# Tuning a nanobody against a ferritin/DPS domain-containing protein

The target is a ferritin/DPS domain-containing protein from Streptomycetaceae.

Target sequence: MNSPMAAESGCDLMKRLAKDLKLSIAKTQEHADQVASRIAELEAQANPDQSQISALKQALEVLRKKIEDERASLSELEDVISENC

Starting nanobody (VHH), numbered sequentially like the target: EVQLVESGGGVVQPGGSLRLSCAASGFTSNKGIMYWYRQAAGIERELIASIVNTGIALYVDSVKGRFTISRDNSENTMYLQMNSLRAEDTGLYYCAKYTSSYGGPGYFDSGGGAVWGQGTLVTVSS

Predicted starting complex, target first:
Amino acid sequence: MNSPMAAESGCDLMKRLAKDLKLSIAKTQEHADQVASRIAELEAQANPDQSQISALKQALEVLRKKIEDERASLSELEDVISENC
Amino acid sequence: EVQLVESGGGVVQPGGSLRLSCAASGFTSNKGIMYWYRQAAGIERELIASIVNTGIALYVDSVKGRFTISRDNSENTMYLQMNSLRAEDTGLYYCAKYTSSYGGPGYFDSGGGAVWGQGTLVTVSS
């Protein structure tokens, strides 16, 4: 019989937030890899479009910063989950 | 020196909207998780929503679809947009920011070890 107290605990909610962070990091890493590959393709062309390469490099920097920030948040969250749940 | 200050509470009719703000100061980092809690009279404080610094948010079922949490890291401010308000939403609303302190089981439920604001009162009444 399912418990009628199926409302998620704060610990359960935070574990779900950790899963969401992991998914976001993985999806963002996949996108960063795709942008990096596109830059490499463009740089290999005989007459590379420097404006497009510069724009993609800026986009890549944004993606990598997002990953860095989310990894830090995930690490902090996992430490607290371990200590308190 | 660390402070959280809630504002934006008030009296509204059922079906109405309010936007709460939580201004944070004195923190060494804009990272980590911020929370909204509420407390109705005679009831223990309950977690209702949380948000990380990049905008990923979670909600308890009772507010999902009606409330939206957001965050402006450049202003060190968190918001709670409350729509389709019900009488059951009446209570004192607190923001909280997680620290690394120990609190034991139930830590996230009651916010033990978090830094708290003073609360802002929301009254939903005809």
């Amino acid at each position: 019989m399912n418990s009628p107290m199926a409302a998620e605990s704060g610990c359960d909610l935070m574990k779900r937030l950790a899963k969401d962070l992991k998914l976001s990091i993985a999806k963002t890493q996949e996108h960063a890899d795709q942008v990096a590959s596109r830059i490499a393709e463009l740089e290999a062309q005989a007459n590379p479009d420097q404006s497009q390469i510069s724009a993609l490099k800026q986009a890549l920097e944004v993606l990598r910063k997002k990953i860095e920030d989310e990894r830090a948040s995930l690490s902090e969250l996992e430490d607290v989950i371990s200590e308190n749940c | 020196e660390v402070q959280l200050v809630e504002s934006g509470g008030g009296v509204v009719q059922p079906g109405g909207s309010l936007r709460l703000s939580c201004a944070a100061s004195g923190f060494t980092s804009n990272k980590g998780i911020m929370y909204w809690y509420r407390q109705a009279a005679g009831i223990e404080r309950e977690l209702i929503a949380s948000i990380v610094n990049t905008g990923i948010a979670l909600y308890v079922d009772s507010v999902k679809g009606r409330f939206t949490i957001s965050r402006d890291n450049s202003e060190n401010t968190m918001y709670l947009q409350m729509n389709s308000l019900r009488a059951e939403d009446t209570g004192l609303y607190y923001c909280a920011k997680y620290t690394s302190s120990y609190g034991g089981p139930g830590y996230f439920d009651s916010g033990g070890g978090a830094v708290w604001g003073q609360g802002t009162l929301v009254t939903v009444s005809s």

All structures and binding changes here come from computational prediction, and none is measured.

## CDR2 and CDR3 against the target helices

What does I56->N, in the binder's CDR2, do to the complex?

Predicted affinity is far lower than for the starting design, which remains the reference. I56 rests against target L21, while the asparagine variant yields no reliable pose. A polar amide is probably a poor partner for leucine, since burying it costs hydrogen bonds to water.

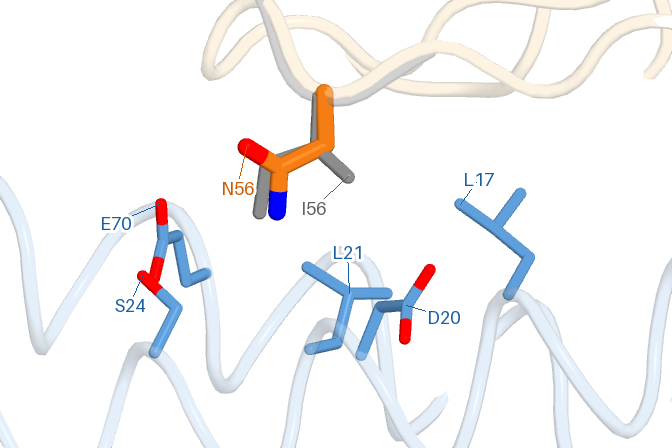
I56->N is laid onto the earlier pose near target L17, D20 and L21, with the old side chain gray, the new one orange and target residues blue. Only one of the repeated predictions is pictured each time, with dashes for its possible hydrogen bonds; the text counts only contacts that most of the models share.

How does S50->G, also in CDR2, compare?

Computed binding is about level, and serine stays. S50 only grazes target M14 and L17, and glycine makes no lasting contact. Binder N53 also loses its hydrogen bond to target S73, and binder L58 its packing against target R16, suggesting that neither interaction is essential.

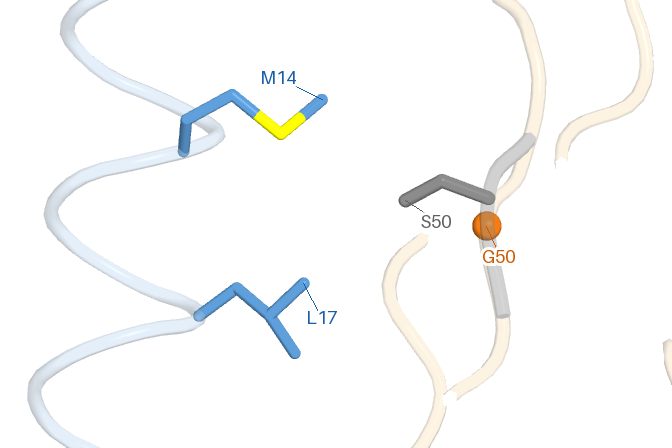
S50->G is shown beside target M14 and L17.

What follows from V52->I, which adds one carbon to a CDR2 side chain?

The change is expected to reduce affinity and is dropped. V52 sits against target L17 and L21, but the isoleucine variant cannot be placed with confidence. Both residues are hydrophobic and beta-branched, so the difficulty may be how isoleucine's shape fits between these leucines.

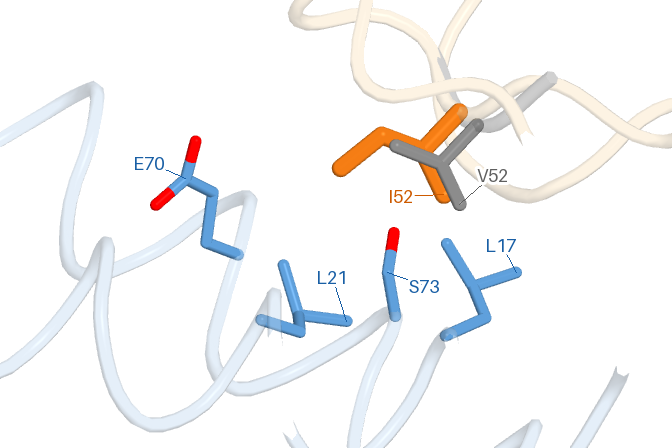
V52->I appears with target L17, L21, E70 and S73.

In CDR3, what is the effect of Y102->T?

Predicted affinity hardly moves, and the reference stands. The tyrosine lies against target E83, whereas the shorter threonine just brushes target E83 and N84. The ring's packing apparently contributes little.

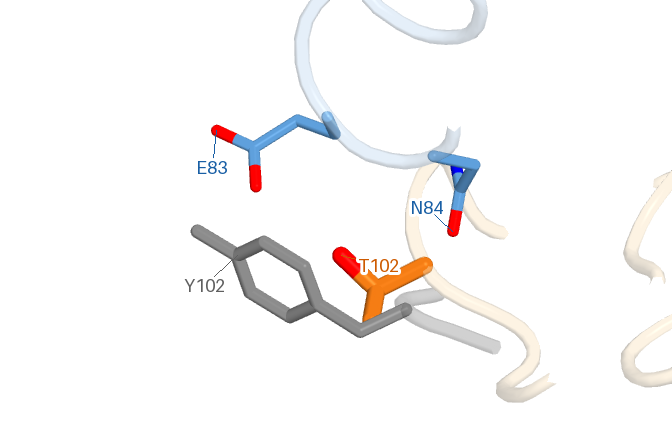
Y102->T is drawn next to target E83 and N84.

How does a candidate with T54->Y in CDR2 fare?

It comes out behind in the prediction and is set aside. T54 both packs against target E70 and hydrogen-bonds to it, and no dependable pose emerges with tyrosine. Although tyrosine also has a hydroxyl, its ring probably holds that group too far out to make the same bond.

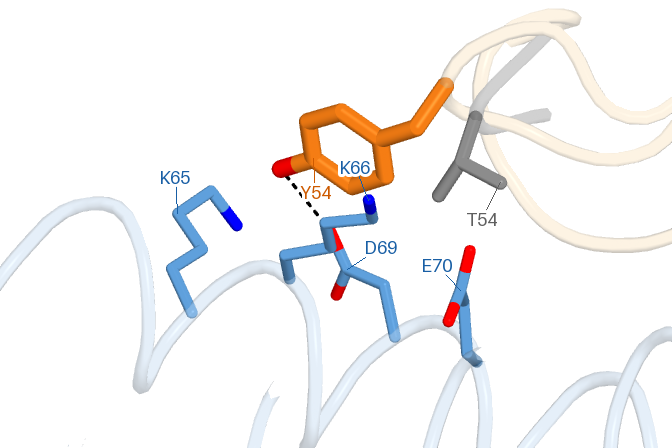
T54->Y is shown with target K65, K66, D69 and E70.

## CDR3 and CDR1

What happens with Y98->P, near the start of CDR3?

Computed binding goes down sharply, so tyrosine stays. Contacts do not explain this: Y98 has no persistent partner in this reference, and the variant has no trustworthy pose. Proline restricts the backbone and removes its amide hydrogen, which could distort the loop.

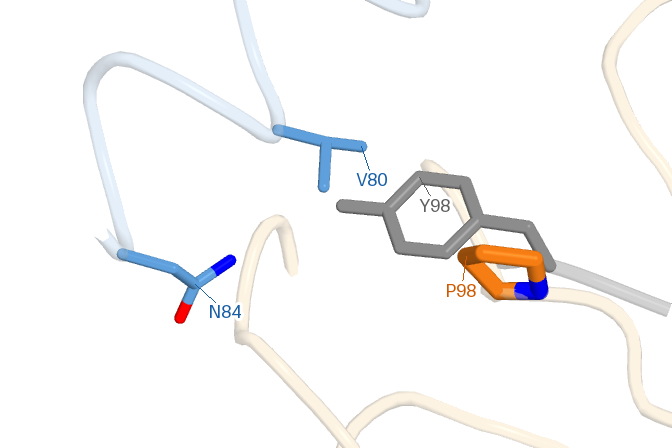
Y98->P appears near target V80 and N84.

Further along CDR3, what does G111->L do?

Predicted affinity is higher, and this candidate becomes the reference. Neither glycine nor leucine holds a steady contact with the target, but the pose shifts. Binder K31, I33 and L47 gain packing against target D69, S73 and G10, respectively. Hydrogen bonds are lost from binder N53 to target S73 and from the backbone of binder G103 and G104 to target N84. The benefit seems indirect, perhaps arising from a less flexible loop that seats the nanobody differently.

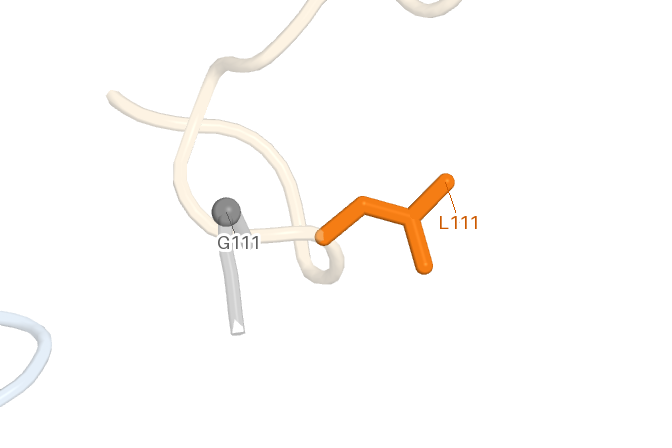
G111->L is shown with the old binder laid onto the new pose and no target residue close enough to draw.

Where does G32->L, in CDR1, leave the design?

It falls far behind in the prediction and is discarded. G32 lightly touches target S73 and E76, and the leucine variant finds no convincing pose. The loop may pass too close to the helix for a large side chain, or may need backbone angles that favor glycine.

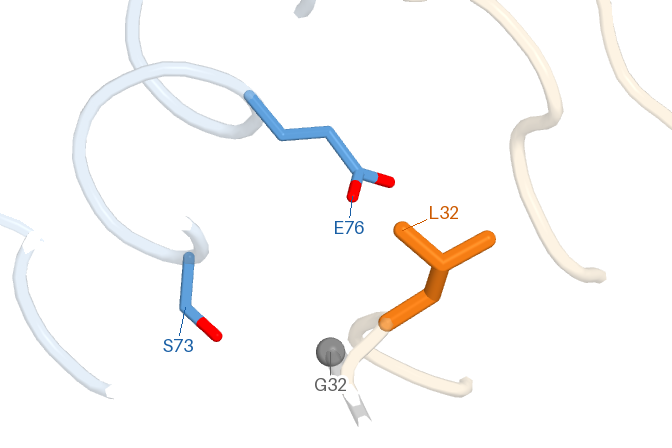
G32->L is drawn beside target S73 and E76.

## The CDR2 face and its CDR3 neighbors

What is the combined effect of V52->F/F108->M, in CDR2 and CDR3?

Computed binding is roughly unchanged, and neither change is kept. The nanobody adopts a different pose, with F52 against target L21, S73 and L77, where V52 meets target L17 and L21. F108 lies against target D79 and V80 in the reference, while M108 has no stable partner. A gain at one site might offset a loss at the other, but the pair cannot establish that.

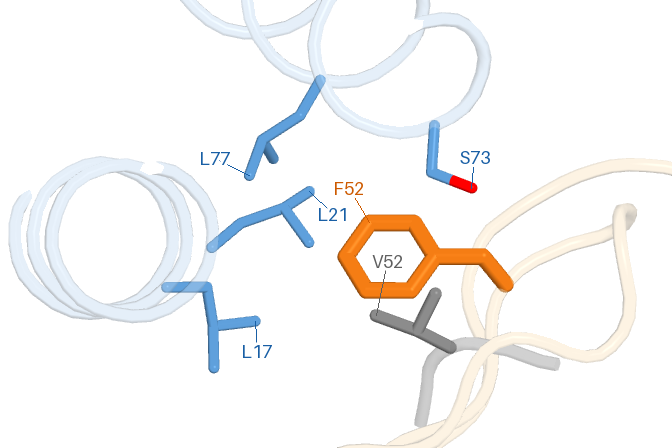
V52->F appears among target L17, L21, S73 and L77.

How does I56->H/Y98->A, in the same two loops, compare?

The pair is predicted to destabilize the complex greatly and is dropped. In the current reference, I56 covers target L17 and L21, and Y98 now reaches target V80. The variant has no reliable pose. A more polar side chain at 56 and a missing ring at 98 could each weaken hydrophobic packing, and their shares cannot be separated.

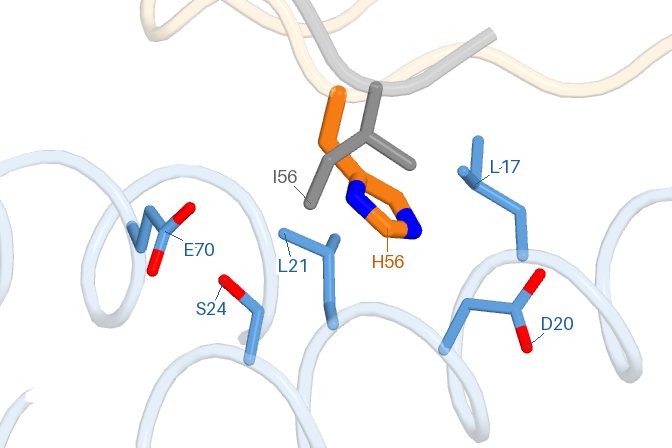
I56->H is shown with target L17, D20, L21 and S24.

What about the adjacent CDR2 changes N53->S/T54->V?

Predicted affinity is much lower, so the reference holds. N53 only skims target D69 and S73, while T54 packs against and hydrogen-bonds to target E70. The variant's placement is uncertain. Valine resembles threonine in shape but lacks its hydroxyl, making the lost bond a plausible cause, though the serine may contribute too.

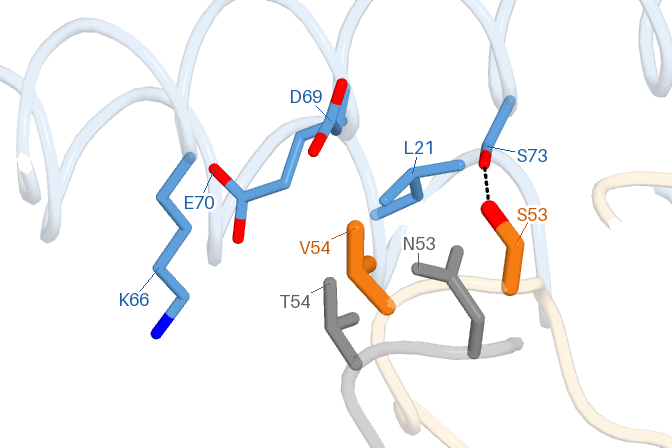
N53->S/T54->V is drawn with target K66, D69, E70 and S73.

## Loops along the target's C-terminal helix

What does S110->G do in CDR3?

It is expected to enhance affinity, and it joins L111 in the new reference. S110 has no regular contact, whereas G110 just reaches target N84, and binder T54 gains packing against target K66. These small differences explain the result only in part. Glycine may let the loop bend more comfortably beside L111.

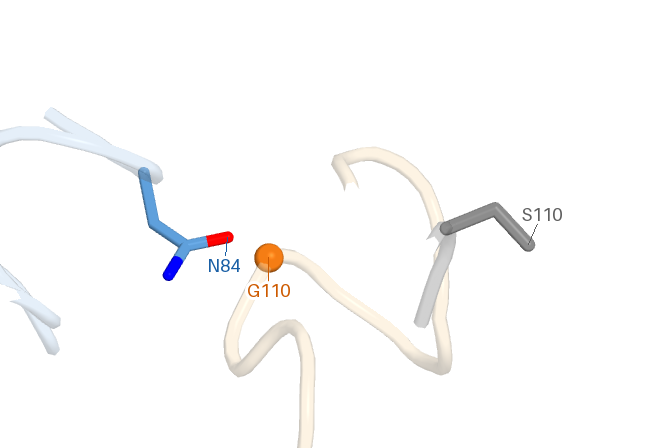
S110->G appears near target N84, with the old binder laid onto the new pose.

With G110 in place, how does the CDR1 change G32->L fare?

Computed binding again goes down steeply, and G32 is retained. The glycine still grazes target S73 and E76, and leucine again leaves the pose unresolved. Whatever limits this position apparently persists despite the change in CDR3.

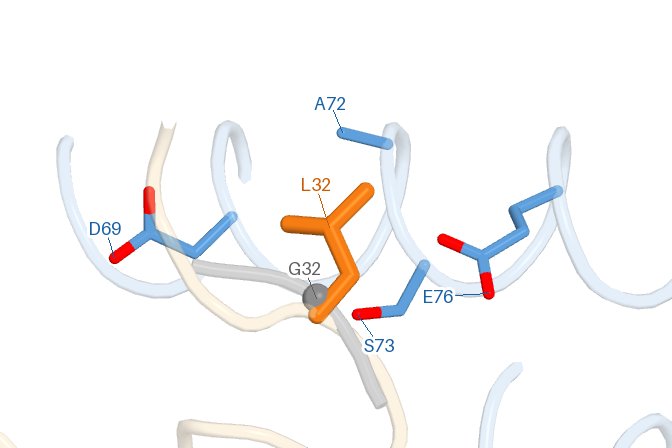
G32->L is shown with target D69, A72, S73 and E76.

One residue along, what comes of I33->R?

This change is expected to reduce affinity greatly and is not kept. I33 nestles against target L17, S73 and L77, and no credible pose is found with arginine. Although the acidic target residue E76 is nearby, a long, charged side chain probably suits the two leucines poorly.

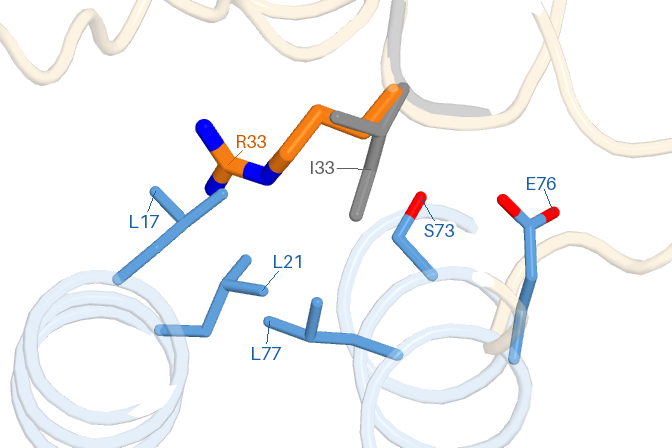
I33->R is laid onto the earlier pose among target L17, L21, S73, E76 and L77.

## Contacts across both target helices

How does L58->F/G112->S, in CDR2 and CDR3, affect the complex?

The candidate comes out far behind in the prediction and is set aside. F58 meets the same target residues as L58, namely L13, R16 and L17, while S112 loses glycine's faint contact with target E83 and N84. The pose shifts: binder V52 gains target S73, but binder T54 and Y98 lose target K66 and E76, respectively. Either the ring's bulk or reduced loop flexibility could be responsible.

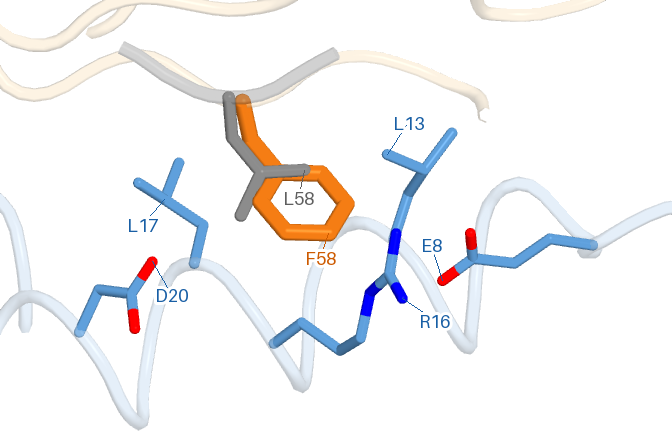
L58->F is drawn beside target L13, R16, L17 and D20.

What results from T54->N/G112->Q, again spanning CDR2 and CDR3?

Predicted affinity is far lower, and the reference is unchanged. T54 lies against target K66 and E70 and hydrogen-bonds to the latter, while G112 brushes target E83 and N84. The variant cannot be positioned reliably. Asparagine can donate a hydrogen bond but may lack threonine's geometry, and replacing the glycine could also disturb CDR3.

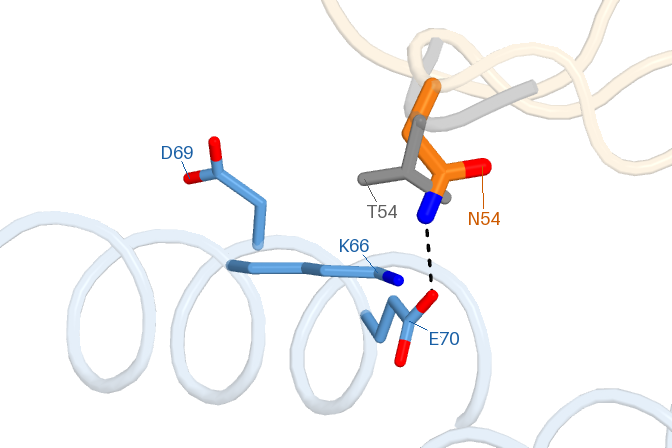
T54->N appears with target K66, D69 and E70.

What does exchanging aromatic residues through Y98->W do in CDR3?

It is predicted to destabilize the complex severely, so Y98 remains. Tyrosine contacts target E76 and V80 in this reference, and tryptophan keeps only V80. That loss seems modest for so large an effect, and the wider ring may also fit poorly within the loop.

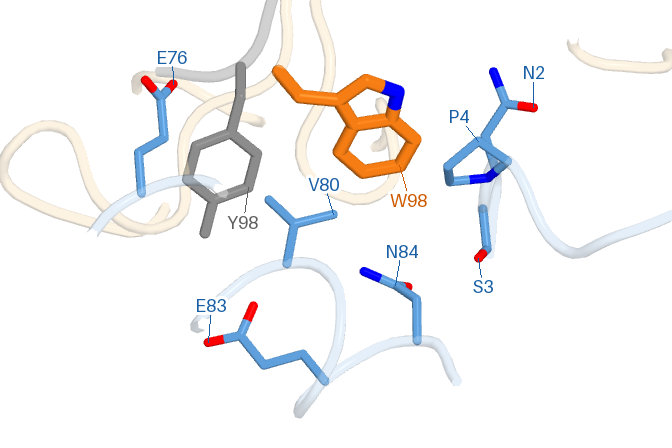
Y98->W is shown with nearby target residues including E76, V80, E83 and N84.

How does G32->A/L111->W, in CDR1 and CDR3, compare?

Computed binding goes down by a wide margin, and both changes are dropped. G32 skims target S73 and E76, and L111 now grazes target N84. No dependable pose is obtained for the variant. Even a methyl group may be too much at 32, in keeping with the leucine candidates, but the bulky tryptophan is an equally possible cause.

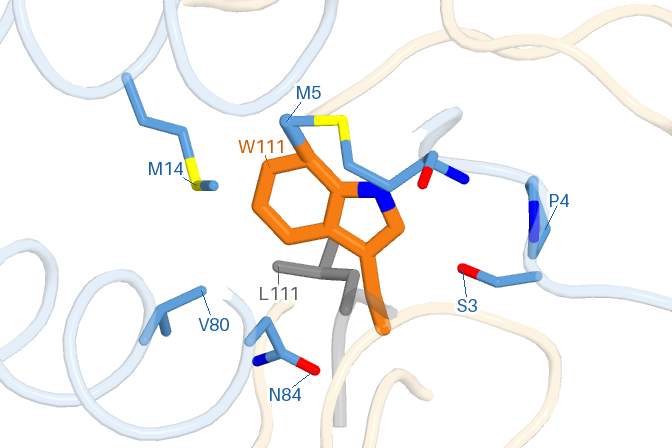
L111->W is drawn with target S3, P4, M5, M14, V80 and N84.

Within CDR2, what is the effect of N53->A/L58->V?

Predicted affinity is much higher, and the candidate becomes the reference. N53 hydrogen-bonds to target D69 in the preceding reference, whereas A53 only brushes target S73. V58 keeps leucine's contacts with target L13, R16 and L17.

Elsewhere, binder I33 gains packing and a backbone hydrogen bond with target E76, and binder V52 gains target S73. Binder I33 also leaves target L17, and binder T54 leaves target K66. The smaller side chains may let CDR1 and CDR2 settle more snugly against the helices, though neither change can be credited alone.

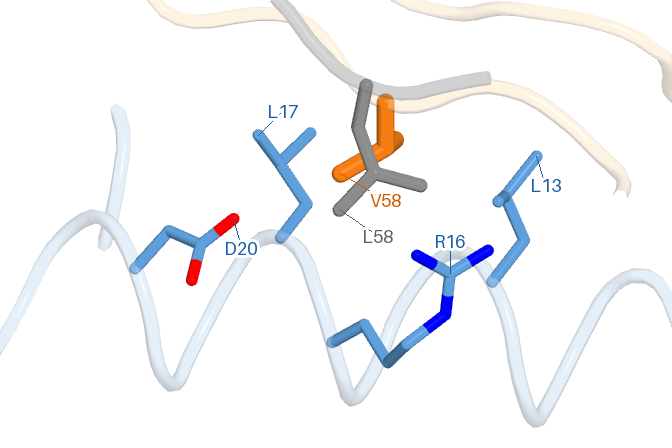
L58->V appears beside target L13, R16, L17 and D20.

## The whole interface

The best design carries N53->A/L58->V/S110->G/G111->L. It comes out far ahead of the start in the prediction, and its interface is modelled with confidence.

Final sequence: EVQLVESGGGVVQPGGSLRLSCAASGFTSNKGIMYWYRQAAGIERELIASIVATGIAVYVDSVKGRFTISRDNSENTMYLQMNSLRAEDTGLYYCAKYTSSYGGPGYFDGLGGAVWGQGTLVTVSS

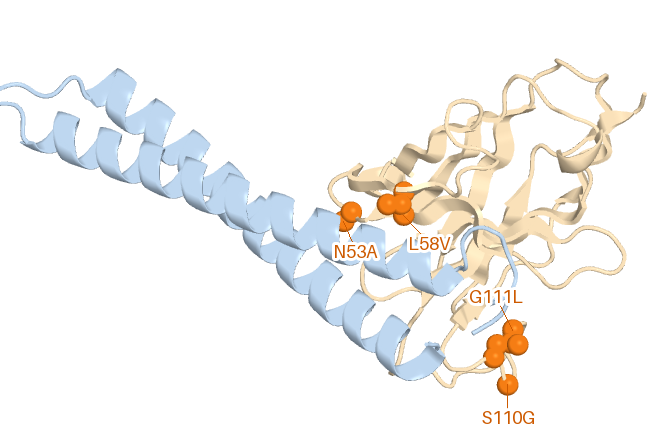
The whole final complex is shown with the target pale blue, the binder pale orange and side chains that differ from the start as orange spheres.

The predictions favor compact hydrophobic side chains against the target's leucine-rich helices. Binder V52, I56 and V58 together cover target L13, L17 and L21, while binder I33 meets target S73, E76 and L77. Framework residues L47 and V60 extend this surface around target L13. Keeping the same contact partners does not guarantee the same outcome, as the candidates at binder position 58 show.

Around that patch, the favored design has a salt bridge from binder K31 to target D69, a hydrogen bond from binder T54 to target E70, and backbone hydrogen bonds linking binder I33 and Y59 to target E76 and R16, respectively. Every candidate that replaces T54 falls behind in the prediction, as does every one that replaces Y98, which ends up against target V80.

In the binder's loops, the predictions favor glycine at 32 and 110 and leucine at 111, despite little direct contact. Support for alanine at 53, valine at 58 and glycine at 112 comes only from paired changes. They argue against polar or charged replacements at 33 and 56, isoleucine at 52, proline or tryptophan at 98, and added bulk at 32.